A Minibinder for the Putative Ribosomal Protein YlxQ

An isoleucine projects from a helix near the N-terminus of YlxQ, a putative ribosomal protein from Clostridia. It marks a largely helical site where leucines and a valine lie among lysines and asparagines. The binder is an 89-residue miniprotein that meets this site with its first and third helices.

Target sequence: MNNMKNIYSLLGISQKAGKVVSGETKTEWAVRRGKVNLVIIAADSSENTIKKFITLCQNYNVEYRVFGEKDKIGHSIGKNRRAVIAISDPNLTKVIIAKIDSKQFC

Starting binder sequence: HDDEEEEEEELEDIFEMFALIAYLIFAIFAEHRKRGGGGDEEEFRRYLRELARIIREFLRAFFAQDVERARRIADEFEDFFVEAMRKFS

Computed backbone of the complex, before any changes:
Amino acid sequence: MNNMKNIYSLLGISQKAGKVVSGETKTEWAVRRGKVNLVIIAADSSENTIKKFITLCQNYNVEYRVFGEKDKIGHSIGKNRRAVIAISDPNLTKVIIAKIDSKQFC
Amino acid sequence: HDDEEEEEEELEDIFEMFALIAYLIFAIFAEHRKRGGGGDEEEFRRYLRELARIIREFLRAFFAQDVERARRIADEFEDFFVEAMRKFS
């Protein structure tokens, strides 16, 4: 059983529900305005992008996870490569975090 | 025999995603009730009846090992979740 597949599927469902912000500029704006509950930073993003969004999320007390690949994240929400996206729903956030965190112990 | 194992794995994957979506819908509905409801309570009760129907029909397909039917119902459930999210979240 591959929990990665379920995580990407949850991202897709989140997008269908209108609960995804995608792209570095839109995500940064949404974090600063308190509009998102979780930021996902693709693990193959540049070191500068990862550091920027970790710092940003810490400053605004927003949950974040480094997870997945830009291509797969983009594909899951019907878009091209995405280094950064955010989830704007607390229940989706809880489920996605639980899945990401349980995978790290496989 | 390999085909049977692949169908069993697919059915288990479908069940796992179905359970995650069910959890999300229950969370939405629980929060709706905690806020004192609001809006059209008859509409909310219709969503509850539909949720029960979808779950019942999914379990029937799952225990019958009817992968195609389980997949169709799981797809319907995703759409139901999106609608429930828009209505009650």

Every structure and outcome here is a computed prediction, and none has been checked by experiment. Each variant is built on, and compared with, the best design so far. Residues belong to the binder unless marked as the target's.

1. For the E12→W + M17→D + L24→H variant, the predicted affinity declines sharply. E12 only grazes target M1, but M17 rests on target N6 and L10, and L24 on target N91, L92 and V95. The variant has no reliable pose, so its contacts are unknown. Placing polar groups against nonpolar surface is a plausible cost.

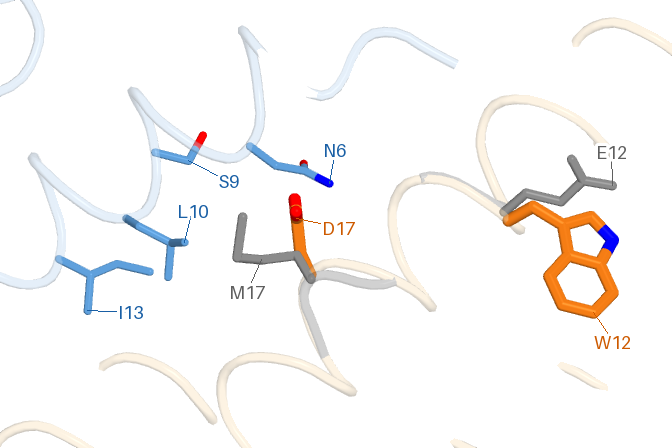
M17→D and E12→W laid onto the earlier design's pose near target N6, S9, L10 and I13, with old side chains gray, new ones orange and target residues blue. Each close-up shows one of several predicted models, with close polar atoms joined by dashes; the text counts only contacts that most of the models share.

2. Modelled engagement of the target by the E9→Q variant intensifies. E9, in helix 1, has no steady partner, whereas the neutral glutamine lies against target M1. That may explain the gain, although E16 leaves target M1 and V82 leaves target A17. The swap is carried forward.

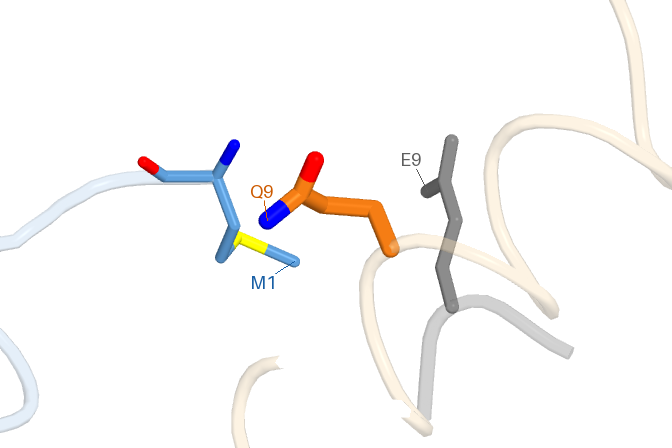
E9→Q with target M1.

3. Given Q9→Y + E78→H, predicted binding drops steeply. Y9 loses the contact with target M1. In helix 3, H78 still touches target I13 but lacks the glutamate's salt bridge to target K16. New contacts, D13 with target N2 and M17 with target S9, do not compensate, and neither swap can be blamed alone.

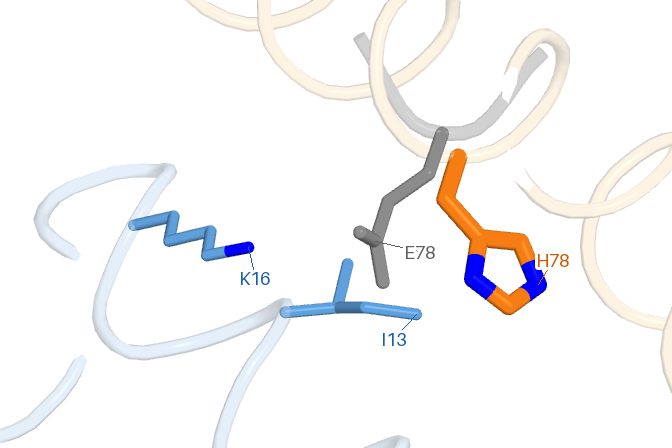
E78→H with target I13 and K16.

4. For L20→S + E78→A + R86→M, the computed affinity falls a long way. Beforehand, L20 lies on target V95 and K99, E78 pairs with target K16, and R86 hydrogen-bonds to that lysine's backbone. The new side chains cannot supply those polar links, but with no trustworthy pose the cause stays open.

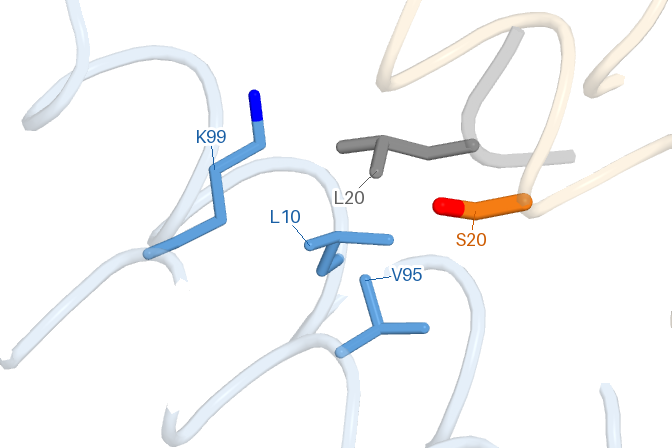
L20→S with target L10, V95 and K99.

5. Predicted engagement by the E16→Q + M17→N + F81→M variant wanes. Q16 gives up the salt bridge to target K99, and M81 only brushes target I13, where the phenylalanine sat firmly. N17 leaves target N6 and L10 to hydrogen-bond with the backbone of target N3 and K5. L20 and I21 also lose contacts, suggesting that new polar links, including E78 with target K5, do not repay the lost packing.

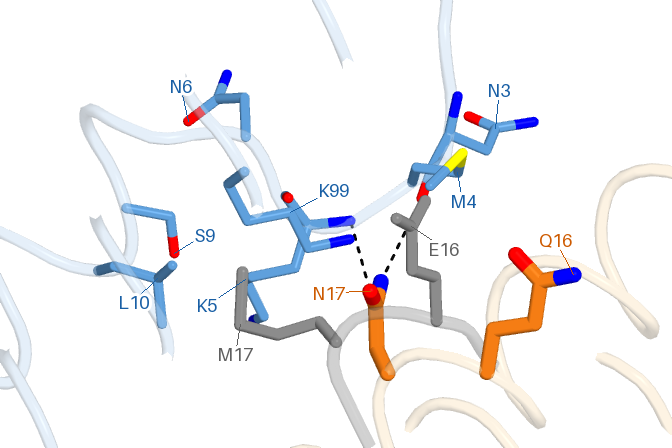
M17→N and E16→Q with target N3, M4, K5, N6, L10 and K99.

6. With M17→F + L20→Y + E78→L, expected binding drops heavily. No dependable pose emerges. Two rings replace aliphatic chains that faced target N6, L10, V95 and K99, and position 78 loses its charge. Crowding is one possible reading, since added hydrophobic bulk helps only where it fits.

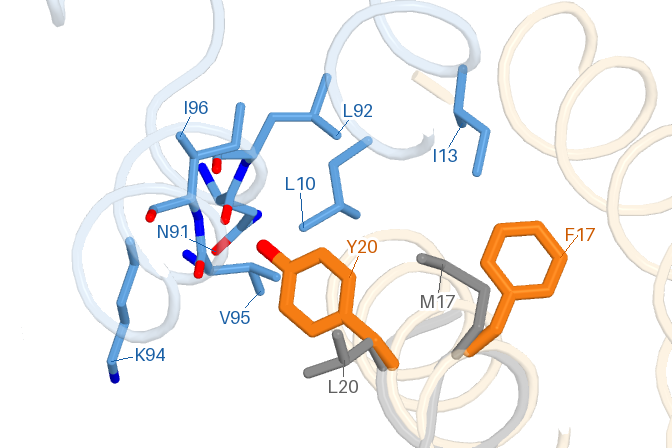
M17→F and L20→Y laid onto the earlier design's pose near target L10, I13, L92 and V95.

7. For the L20→Y + Y23→F variant, the modelled affinity declines. Y20 keeps the leucine's partners, target V95 and K99, and F23 stays on target V95 despite losing its hydroxyl. D13 even gains a hydrogen bond to target N2. These contacts do not explain the loss.

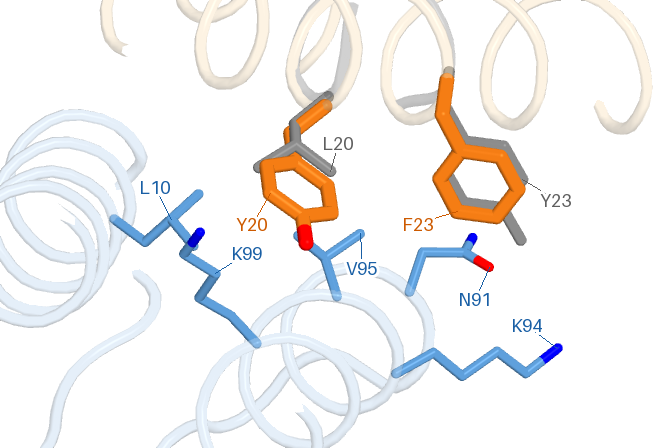
L20→Y and Y23→F with target L10, K94, V95 and K99.

8. Computed engagement by the E16→F + R86→H variant weakens. F16 lies along target K99 but cannot pair with its charge. H86 touches target A17 in place of the arginine's hydrogen bond to the backbone of target K16. Two polar links become simple packing, which probably suits these lysines less well.

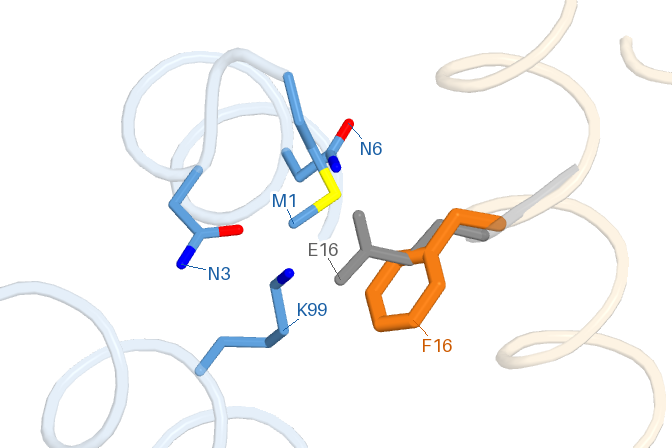
E16→F with target M1, N3, N6 and K99.

9. Given M17→L + I21→V, predicted binding rises. L17 keeps target L10 and trades target N6 for S9, while the shorter V21 draws back from target I13. D13 gains a backbone hydrogen bond with target N6. The two more compact side chains may let helix 1 seat better, and both are carried forward.

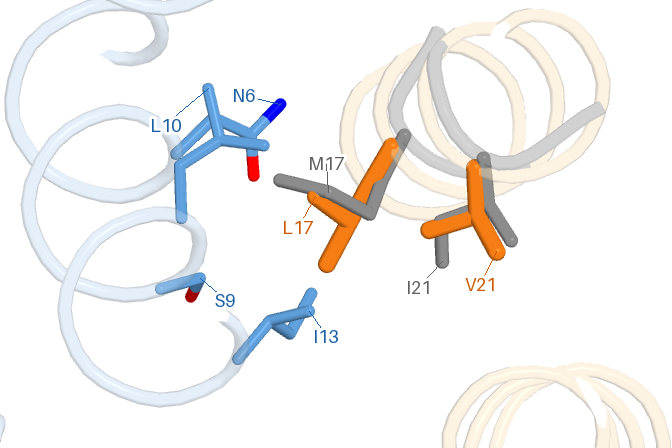
M17→L and I21→V with target N6, S9, L10 and I13.

10. For L24→R + E78→D + D79→Y, the expected affinity declines greatly. There is no credible pose to inspect. Arginine brings a charge to the position facing target L92 and V95, a likely penalty. The shorter D78 and bulkier Y79 also alter the surface beside target K16.

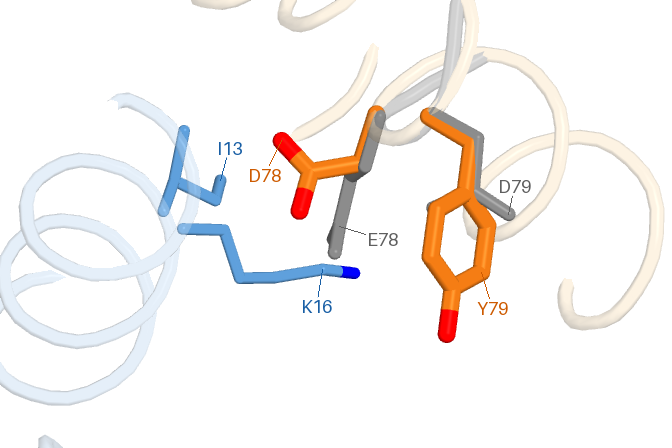
E78→D and D79→Y laid onto the earlier design's pose near target I13 and K16.

11. Modelled engagement by the L17→A + A27→S variant wanes markedly. A17 no longer reaches target S9 or L10 and only skims target N6, and D13 loses its backbone hydrogen bond. S27 moves closer to target N91, and M85 gains target L92. The gap left by the leucine is the likelier cause, though it is not tested alone.

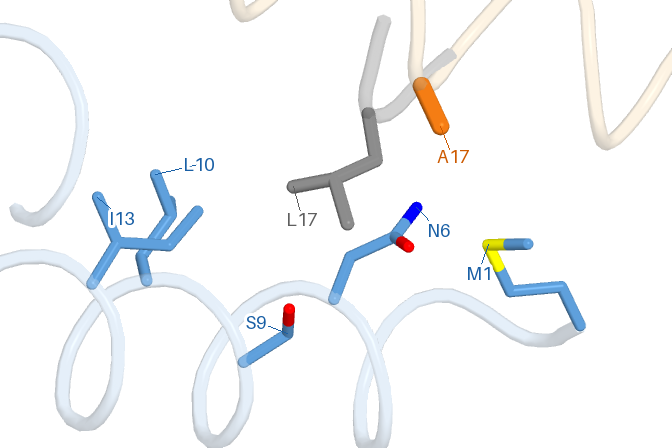
L17→A with target N6, S9, L10 and I13.

12. Given L24→F alone, predicted binding drops sharply. The leucine nestles among target N91, L92 and V95, while the phenylalanine variant finds no convincing pose. Both residues are hydrophobic, so this position appears to select for shape as well.

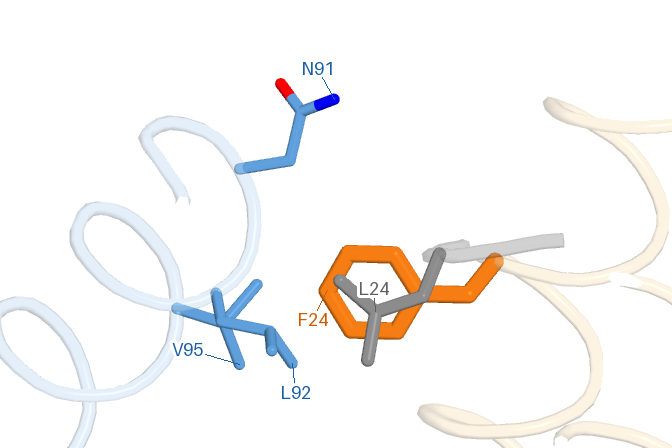
L24→F with target N91, L92 and V95.

13. For the E12→S + E78→S + F81→Y variant, the computed affinity improves. Position 12 has no steady contact before or after. S78 stays on target I13 without the salt bridge to target K16, so that bridge is dispensable here. Y81 spans target I13 and L92, where F81 in the best design so far reaches only the isoleucine. This wider coverage may be the benefit, but the swaps come together, and all three are carried forward.

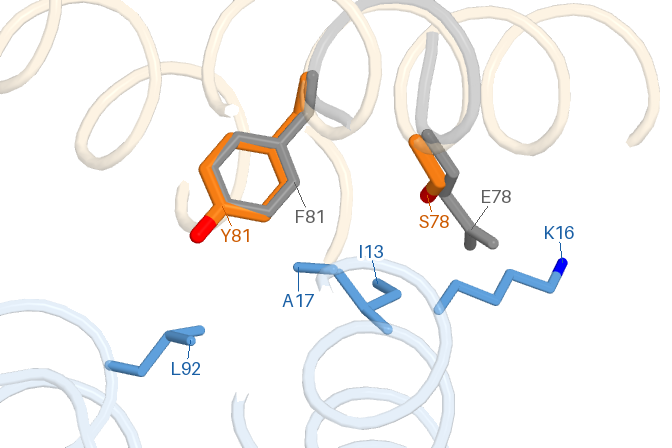
F81→Y and E78→S with target I13, K16, A17 and L92.

14. Predicted engagement by the L20→I + L24→I variant falls far. I20 keeps target V95 and K99 and adds target L10, and S78 gains a hydrogen bond to target K16. I24, however, loses target N91 and L92, retaining only V95. Isoleucine branches nearer the backbone than leucine, so the likely problem is again shape at position 24.

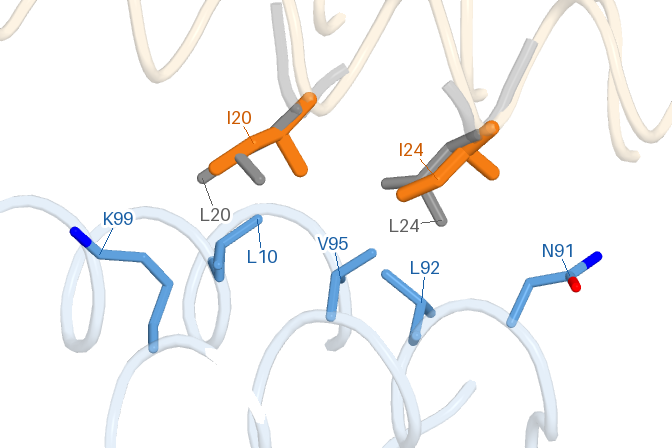
L20→I and L24→I with target L10, N91, L92, V95 and K99.

15. With D3→T + A27→V, expected binding stays about level. Position 3 has no lasting contact in either form, and valine, like alanine, merely grazes target N91. The best design so far is retained.

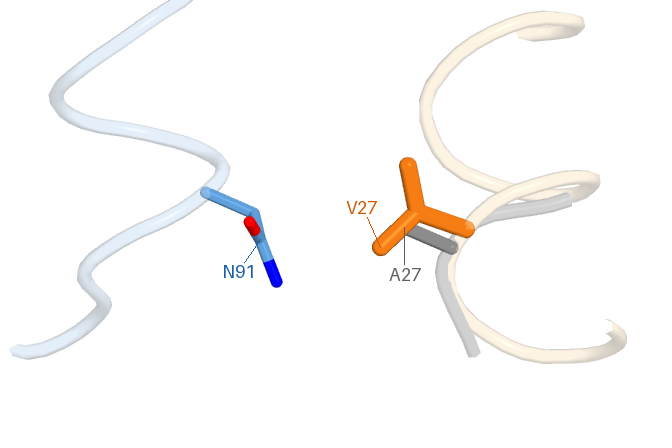
A27→V with target N91.

16. For A27→V alone, the predicted affinity holds roughly steady. This time the valine settles against target N91. An extra contact at the rim evidently need not bring a gain, and the swap is not kept.

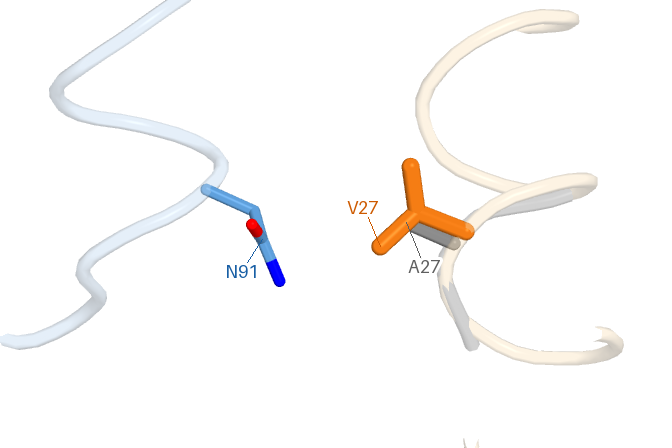
A27→V with target N91.

17. Computed engagement by the D13→S + L17→H + Y81→I variant wanes severely. S13 keeps target N2 but loses the backbone hydrogen bond with target N6. H17 hydrogen-bonds to target S9 yet leaves target L10, and I81 holds target I13 without L92. E16 also loosens from target N6 and K99. Although M85 picks up target A17 and L92, weaker nonpolar packing from both helices probably contributes.

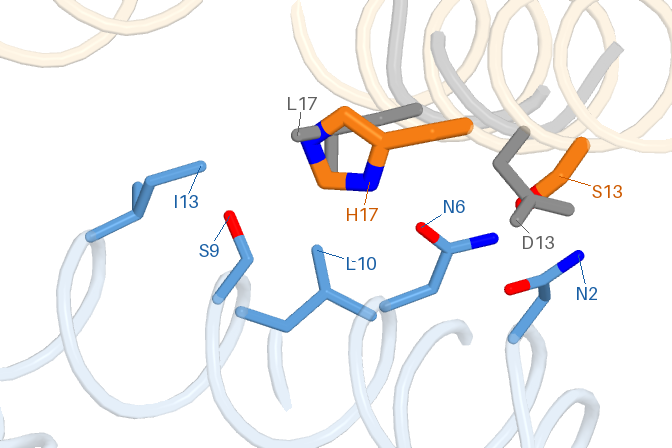
L17→H and D13→S with target N2, N6, S9, L10 and I13.

18. Given L20→A + A27→V + I73→A, modelled binding is essentially unchanged. A20 only brushes target V95 and K99, and E16 stops packing against that lysine. V27 grazes target N91, and position 73 has no steady contact either way. Leucine's bulk at position 20 thus seems less important than its contacts imply. These swaps are not kept.

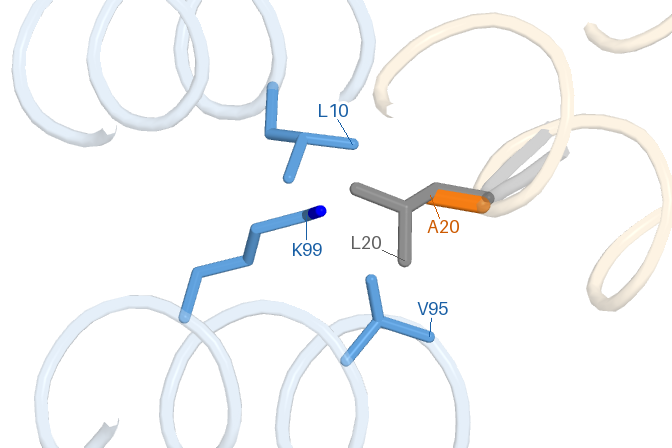
L20→A with target L10, V95 and K99.

The best design overall is variant 13, which carries E9→Q + E12→S + M17→L + I21→V + E78→S + F81→Y. It is predicted to bind far better than the starting design, with a confidently modelled interface.

Final binder sequence: HDDEEEEEQELSDIFELFALVAYLIFAIFAEHRKRGGGGDEEEFRRYLRELARIIREFLRAFFAQDVERARRIADEFSDFYVEAMRKFS

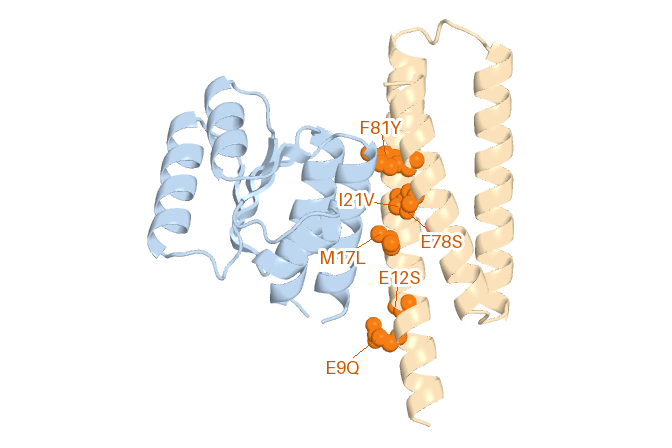
The whole final complex, with the target pale blue, the binder pale orange and side chains that differ from the start as orange spheres.

The predictions favor a closely fitted nonpolar center with polar edges. The clearest preference is leucine at position 24, against target N91, L92 and V95: phenylalanine fails by itself, and every other replacement appears in a much poorer variant. Position 17 favors leucine over target S9 and L10, with valine at 21. Polar, tiny and aromatic residues at 17 all accompany losses, though always alongside other swaps. Position 81 favors an aromatic ring, with tyrosine covering target I13 and L92.

Around this center, the models favor keeping glutamate at 16 for target K99, D13 beside target N2 and N6, Y23 on target V95, and V82 and M85 along target K16, A17 and K19. Glutamine at 9 helps when introduced, although its contact is not a steady part of the final interface. Position 78 can be a small serine, position 20 tolerates alanine, and position 27 accepts alanine or valine. The main things to avoid are charge, rings or altered branching at 24, and the loss of nonpolar contact with target L10.